The target is a DUF1569 domain-containing protein from Planctomycetia.

Target sequence: MKVERRKIDFSDGNAVIDDIQHLHHHGYRRAGNWNLTQICQHLEKTMTGGMDGFGFRLPWILRKTVIQWAFDRALKKRSLPAGAPTLKMLRPADVDAAAGDADEDEAVINACIAAVRRAQDFPGPMKDYPLLEDPPVDRWRDFMWIHAAHHLSFLVPRDADDSGANS

Starting minibinder sequence: SDREKIIRLLIELIRILLEILKKDPEDAKDIIKAIIGALIVLREVTNGEEGGQSDEQAEILIETLRIIITFYRDALDEIDDDDSSSSSQ

The two are predicted to dock like this:
């Protein structure tokens, strides 16, 4: 039976944390190519990069025009397009060879949870954000929740398919 | 080369923006701004001002342009879904 993505929308960082913890403790099926550890690594890199600075900027005119419109549309829709590629610097490690290292997976998941807590309380301003011209921190934070929902939607909690607890 | 990839991606982006402009005049001002912005960058790349750019900076721009194209293609597909009614996936 094919696993279909969830439709989820996070209003704050606590909702993101609760979902990560539920998937981690209760198990899940994958609709996509990344496991929870890989998703957490990617989310952590993205949030930490936004808060600490990526160390580069794209051309000003692209940030002000082309990227601004796409960003505004994503916020309005509260969704990201399917199949959007990931920046190389933000890609998670290939963990298929490390699937048996539970301590390392736990550390990655906990680092993501810590990054979500930090992002929830982050006062701004955004430090040299490469994709947008001086985005307001509240809009950046909301985009982080949309981004988390996009990736976590590929993991379907195992107990969600068994709402009657029969299997 | 990275320069050739950037040029191709900017041209593809402009094509998509022109299709959106034709089909959805409500956003015309913002789409025209995006076309102008993409054309300015295309001129700068074509004139060789970016010819000494680091490999890392060029790669990030290439990757970002691919992401942007995905966002704009999604917007174009949304417009086309209203017109087509077809279930093609």
């Amino acid at each position: 039976m094919k696993v279909e993505r969830r439709k989820i929308d996070f209003s704050d960082g606590n909702a993101v944390i609760d979902d990560i913890q539920h998937l981690h403790h209760h198990g899940y099926r994958r609709a996509g190519n990344w496991n929870l550890t890989q998703i957490c690594q990617h989310l952590e890199k993205t949030m930490t990069g936004g808060m600490d600075g990526f160390g580069f900027r794209l051309p000003w005119i692209l940030r002000k025009t082309v990227i601004q419109w796409a960003f505004d549309r994503a916020l309005k829709k509260r969704s990201l397009p399917a199949g959007a590629p990931t920046l190389k610097m933000l890609r998670p490690a290939d963990v298929d060879a490390a699937a048996g290292d539970a301590d390392e997976d736990e550390a990655v998941i906990n680092a993501c949870i810590a990054a979500v807590r930090r992002a929830q309380d982050f006062p701004g301003p955004m430090k040299d954000y490469p994709l947008l011209e001086d985005p307001p921190v509240d809009r950046w934070r909301d985009f982080m929740w949309i981004h988390a929902a996009h990736h976590l939607s590929f993991l379907v909690p195992r107990d969600a398919d068994d709402s009657g607890a029969n299997s | 080369s990275d320069r050739e990839k950037i040029i191709r991606l900017l041209i593809e982006l402009i094509r998509i923006l022109l299709e959106i402009l034709k089909k959805d005049p409500e956003d015309a001002k913002d789409i025209i701004k995006a076309i102008i912005g993409a054309l300015i960058v295309l001129r700068e790349v074509t004139n060789g001002e970016e010819g000494g750019q680091s490999d890392e900076q060029a790669e990030i721009l290439i990757e970002t342009l691919r992401i942007i194209i995905t966002f704009y293609r999604d917007a174009l597909d949304e417009i086309d879904d209203d017109d087509s009614s077809s279930s093609s996936q």

All structures here are computed, and the effect of each change is inferred from a prediction of the interface rather than measured.

What does Glu59Trp/Glu63Asn/Leu65Val, in the binder's third helix, do? Predicted affinity is far lower than for the starting design, which remains the reference. Binder Glu59 trades its salt bridge with target Lys88 for tryptophan packing. Binder Glu63 lies against target Leu87 and Lys88 and hydrogen-bonds to the Lys88 backbone, whereas the shorter asparagine only grazes Leu87. Position 65 has no lasting contact either way, so the missing polar interactions are the likelier cause.

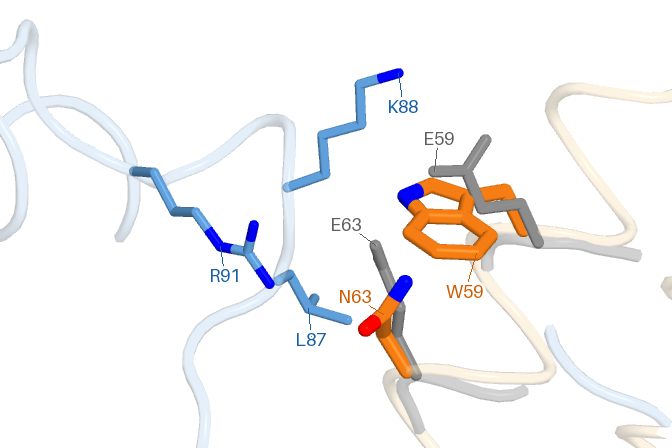
Glu63Asn and Glu59Trp beside target Leu87, Lys88 and Arg91, with old side chains gray, new ones orange and target residues blue. Here and below, any dashes link polar atoms that lie close in one sampled model; the text goes by what most predictions agree on, which may be fewer bonds.

How does Ile60Leu/Thr70Met/Phe71Val fare in the same helix? It scores below the reference. Binder Leu60 adds a contact with target Met89, and Met70 adds target Gly83. However, valine at 71 cannot reach target Leu80 as the phenylalanine ring does, and binder Ile68 loses target Val66. That lost hydrophobic packing may outweigh the additions.

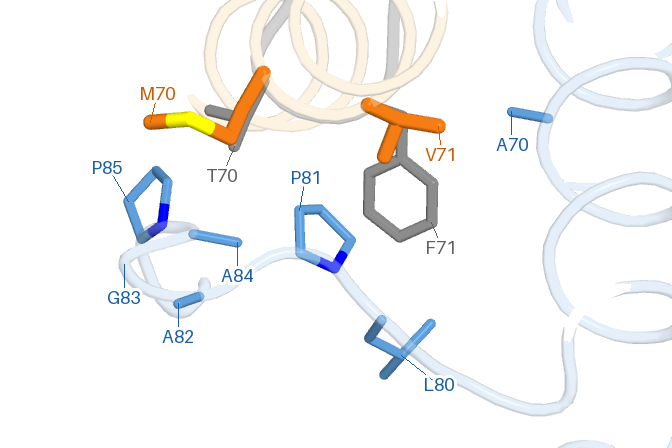
Thr70Met and Phe71Val near target Ala70, Leu80, Pro81, Gly83 and Ala84.

What follows from Ala38Leu/Phe71Asn? The result is a predicted loss. In the second helix, leucine turns a glancing contact with target Val66 into proper packing. Binder Asn71 stays against target Ala70 and Pro81 but gives up Leu80, and a small polar amide is probably a poor match for these nonpolar neighbors.

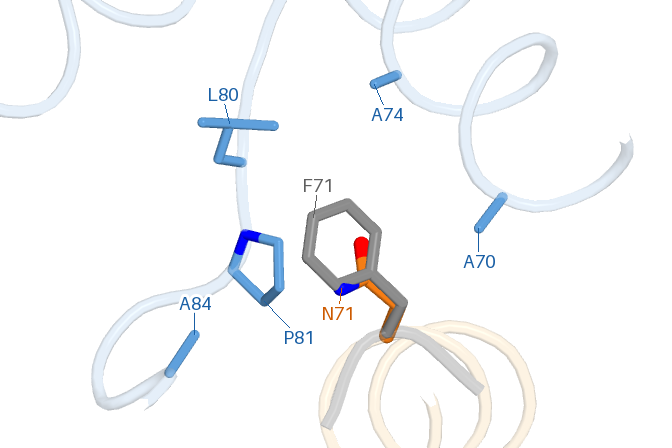
Phe71Asn among target Ala70, Leu80 and Pro81.

Where does Ile31Leu/Glu63Leu land? It falls below the reference. Leucine at 63 keeps target Leu87, but loses the packing and backbone hydrogen bond with Lys88, as might be expected of a hydrocarbon side chain. In the binder's second helix, Leu31 only brushes target Trp69, where isoleucine rests firmly, and Asp30 leaves that ring too. Either site could account for the drop.

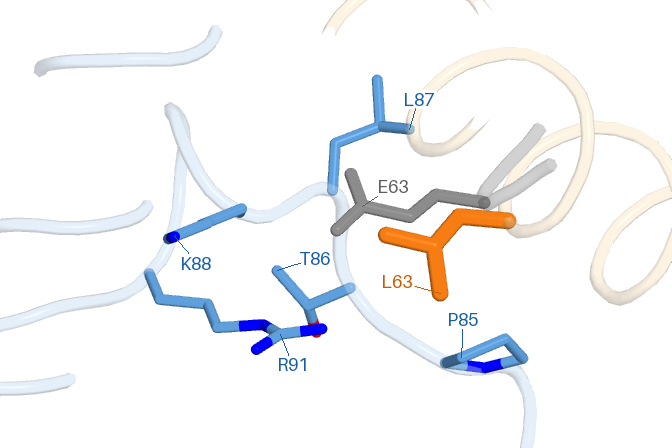
Glu63Leu beside target Leu87, Lys88 and Arg91.

What happens with Ile31Tyr/Ile60Val/Phe71Lys? This candidate scores far below the reference. Binder Tyr31 and Val60 keep their respective target partners, Trp69 and Phe56, although binder Asp30 loses Trp69. Lysine at 71 loses target Leu80 and brings a charge to a nonpolar patch. The cost of shielding that charge from water is a plausible explanation.

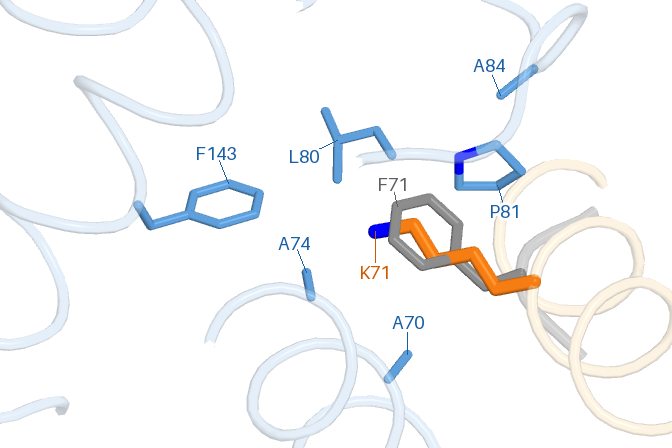
Phe71Lys with target Ala70, Leu80, Pro81 and Phe143.

How does the binder respond to Glu59His/Glu63Ala? Its predicted affinity is lower. Histidine at 59 makes no persistent contact, and alanine at 63 merely skims target Pro85 and Leu87. Both the salt bridge and the backbone hydrogen bond to target Lys88 disappear, again suggesting that this pair of glutamates matters, without showing which matters more.

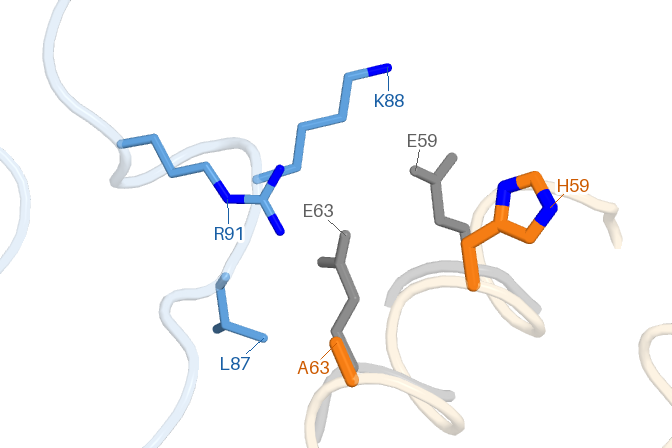
Glu63Ala and Glu59His near target Leu87, Lys88 and Arg91.

What is the effect of Ala38Tyr/Asp74Trp? It brings a large predicted loss. Binder Tyr38 settles against target Leu62 and Val66, and Trp74, in the third helix, spreads over target Lys77, Ser79, Leu80 and Pro81. But the aspartate's salt bridges to target Arg73 and Lys77 are gone, and binder Ile68 loses target Val66. Extra aromatic surface seems unable to replace charge pairing here.

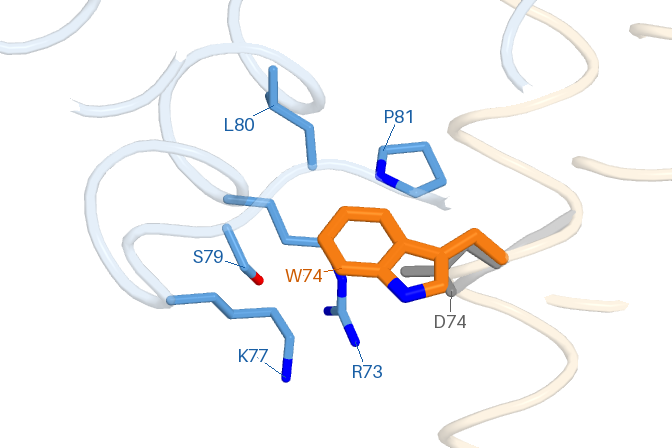
Asp74Trp beside target Arg73, Lys77, Ser79, Leu80 and Pro81.

How does Ile31Leu/Ala34Asp/Glu78Asp compare? It scores below the reference. Binder Asp78, late in the third helix, keeps the salt bridge to target Arg73 and adds one to Lys77. Meanwhile, binder positions 30 and 31 both lose target Trp69, and Asp34 puts a carboxylate against the target's hydrophobic Val66. These second-helix costs may exceed the value of another salt bridge.

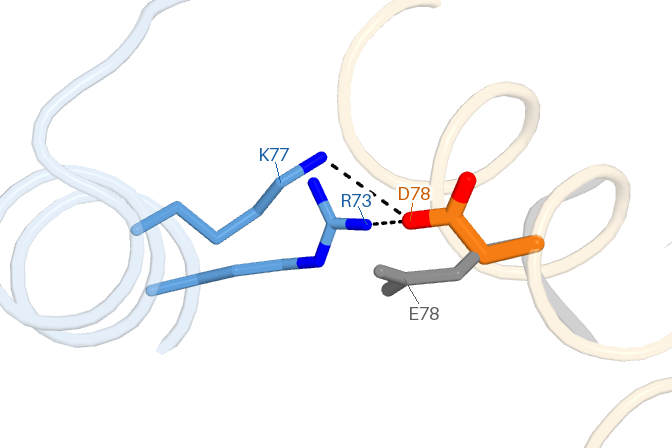
Glu78Asp with target Arg73 and Lys77.

What does Ala34Asn/Val41Leu do in the second helix? Predicted affinity is higher, and this candidate becomes the reference, carrying both changes forward. The longer leucine keeps target Leu62 and also reaches Pro59, which binder Leu61 now contacts as well. Asparagine rests on target Val66 as alanine does, while binder Asp30 loses target Trp69. Fuller packing around Pro59 is a reasonable explanation, though neither change is tested alone.

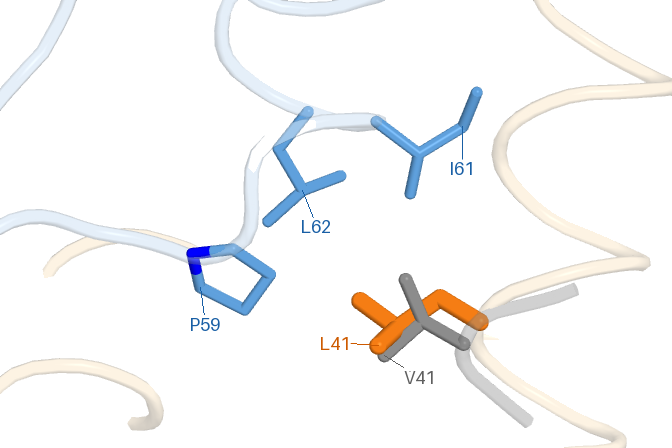
Val41Leu near target Pro59, Ile61 and Leu62.

What comes of adding Leu17Phe/Asp27Glu? The outcome is a predicted loss. Binder Phe17, in the first helix, newly reaches target Val66, and loop residue Glu27 hydrogen-bonds to target Trp69, which aspartate hardly meets. Binder Asn34 also gains a hydrogen bond to the Val66 backbone, while binder Leu13 loses its hold on Val66. The contacts, mostly gains, do not readily explain the result.

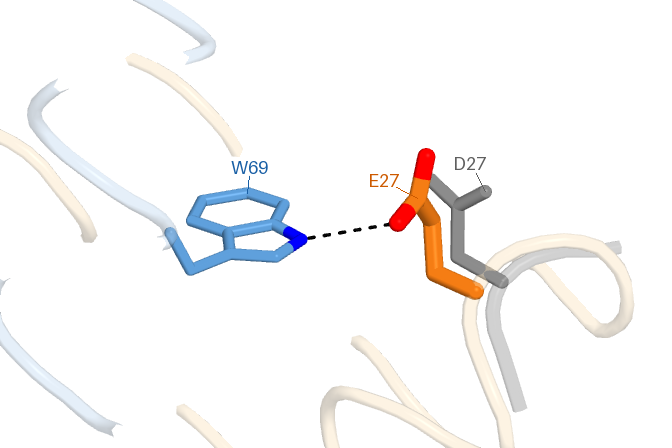
Asp27Glu beside target Trp69.

How does Asn34Arg/Glu50Lys/Leu65His turn out? Predicted affinity is much lower. Arginine at 34 lies on target Trp69 instead of Val66, while binder Ile31 loses Trp69 and binder Lys33 loses target Thr65. In the binder's loop, Lys50 gives up the glutamate's contact with target Pro59. Position 65 remains only marginally in touch with target Leu62. The long arginine may displace its neighbors, but the other changes could contribute.

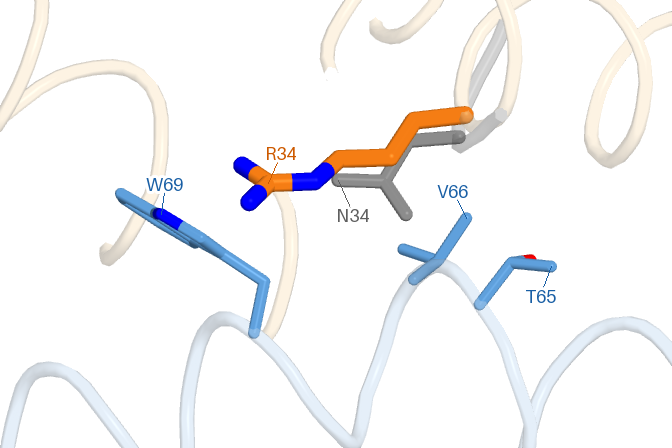
Asn34Arg near target Thr65, Val66 and Trp69.

What about Leu13Val/Ile60Met? This candidate scores below the reference. Methionine at 60 keeps target Phe56 and extends to Leu87 and Met89, but the shorter valine in the first helix scarcely reaches target Val66. Weakened packing there may cost more than the new contacts return.

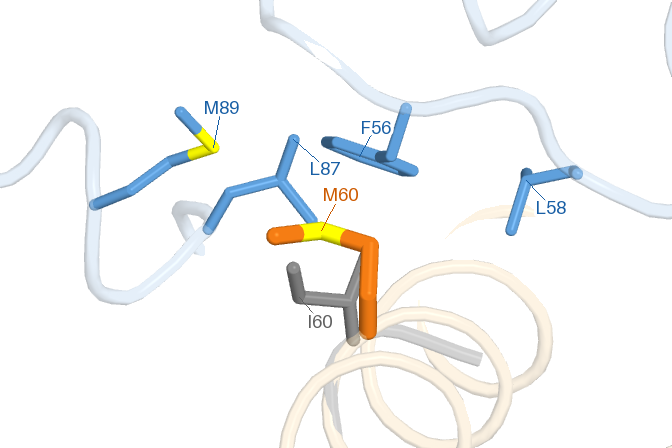
Ile60Met among target Phe56, Leu58, Leu87 and Met89.

Where does Leu17Phe/Thr64Ile/Phe71Asp stand? It scores far below the reference. Binder Phe17 again reaches target Val66, while binder Leu13 and Tyr72 stop packing there, and Ile64 adds target Leu87. Aspartate at 71 retains only target Pro81, losing Ala70 and Leu80. As with lysine, a charge in place of the ring probably suits this patch badly.

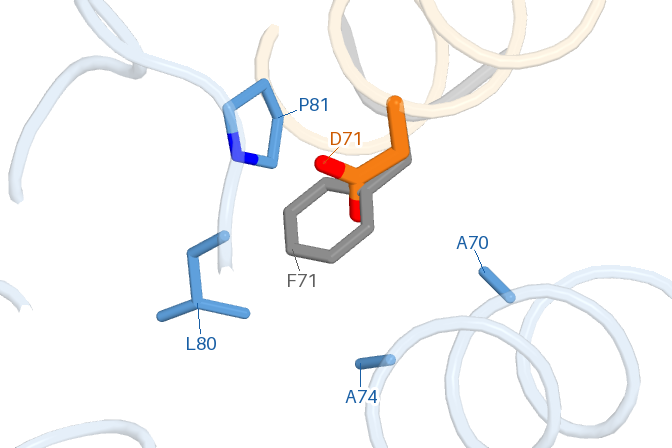
Phe71Asp with target Ala70, Leu80 and Pro81.

What does Ile67Tyr/Ala75Tyr bring to the third helix? Predicted affinity is about the same, so the reference stays. Tyrosine at 67 keeps target Pro85 and exchanges Leu87 for Ala84, while tyrosine at 75 keeps target Trp69 and Arg73. Binder Asp27 and Asp30 gain packing against Trp69, but binder Phe71 loses target Leu80 and binder Asp74 loses its bridge to Arg73. The gains and losses appear to cancel.

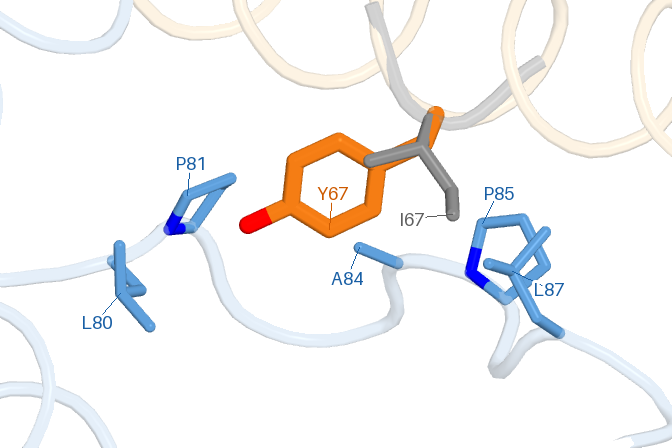
Ile67Tyr beside target Ala84, Pro85 and Leu87.

How does Glu63Arg/Leu65Glu perform? The predicted loss is large. The binder cannot be placed reliably on the target, so its new contacts are unknown. In the reference, binder Glu63 touches target Leu87 and hydrogen-bonds to the Lys88 backbone, while binder Leu65 grazes target Leu62. Arginine might be repelled by target Lys88 and Arg91, and glutamate at 65 might disturb a nonpolar environment.

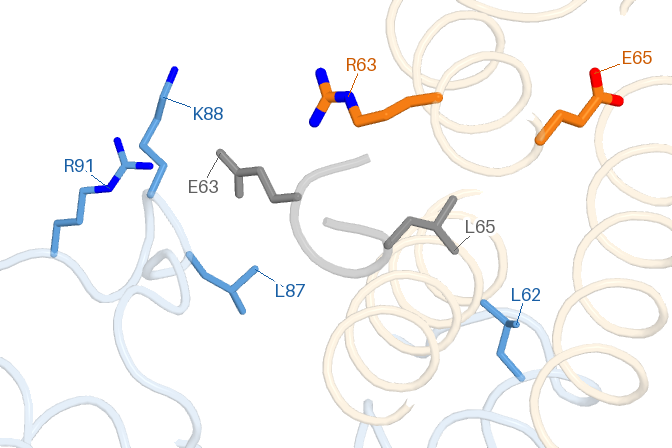
Glu63Arg and Leu65Glu, laid onto the reference's pose, with target Leu62, Leu87, Lys88 and Arg91.

What results from Glu50Phe/Gln57Tyr/Thr70Val? It gives a predicted gain and becomes the reference. Where glutamine has no lasting contact, binder Tyr57 in the third helix lies against target Arg57 and Leu58 and hydrogen-bonds to the Arg57 backbone. Binder Phe50 keeps target Pro59, and Val70 keeps target Pro81 and Ala84, each offering a less polar surface to nonpolar partners. Binder Leu61 loses Pro59. Any of the three changes could contribute to the gain.

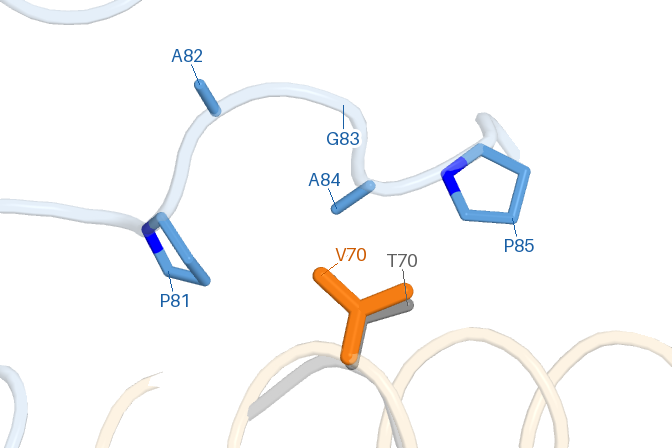
Thr70Val near target Pro81, Gly83 and Ala84.

The best design overall carries Ala34Asn/Val41Leu/Glu50Phe/Gln57Tyr/Thr70Val. It scores far above the start, and its interface is predicted with confidence.

Final sequence: SDREKIIRLLIELIRILLEILKKDPEDAKDIIKNIIGALILLREVTNGEFGGQSDEYAEILIETLRIIIVFYRDALDEIDDDDSSSSSQ

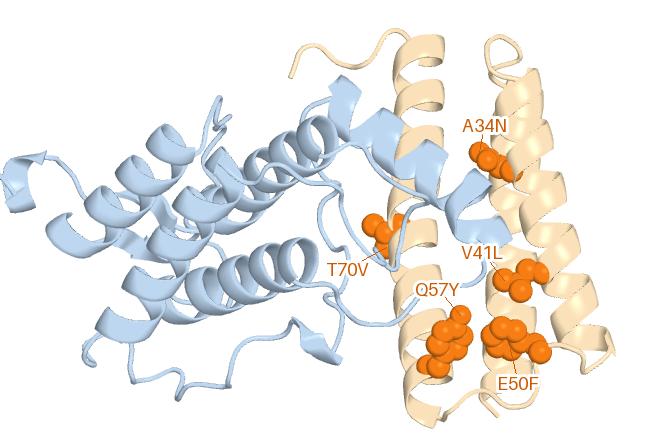
The final complex, with the target pale blue, the binder pale orange and side chains that differ from the start as orange spheres.

The predictions favor a hydrophobic binder face bordered by acidic residues, although every candidate combines changes, so the role of each position is an inference. The binder's third helix carries most of the interface. It favors phenylalanine at 71 against target Ala70, Leu80 and Pro81, flanked by binder Ile67, Ile68, Val70 and Tyr72. Glutamates at 59 and 63 suit the target loop bearing Lys88 and Arg91, and acids at 74 and 78 complement target Arg73 and Lys77.

Elsewhere, the predictions favor leucine at 13 and an uncharged, compact residue at 34 against target Val66, and isoleucine at 31 against target Trp69. Both predicted gains add contacts along target Arg57 to Pro59, pointing to sizeable nonpolar side chains at binder positions 41 and 50 and tyrosine at 57. The predictions disfavor small, polar or charged replacements at 71, removing the acids at 63 and 74, placing a charge at 34, and adding bulk at the expense of existing packing or salt bridges.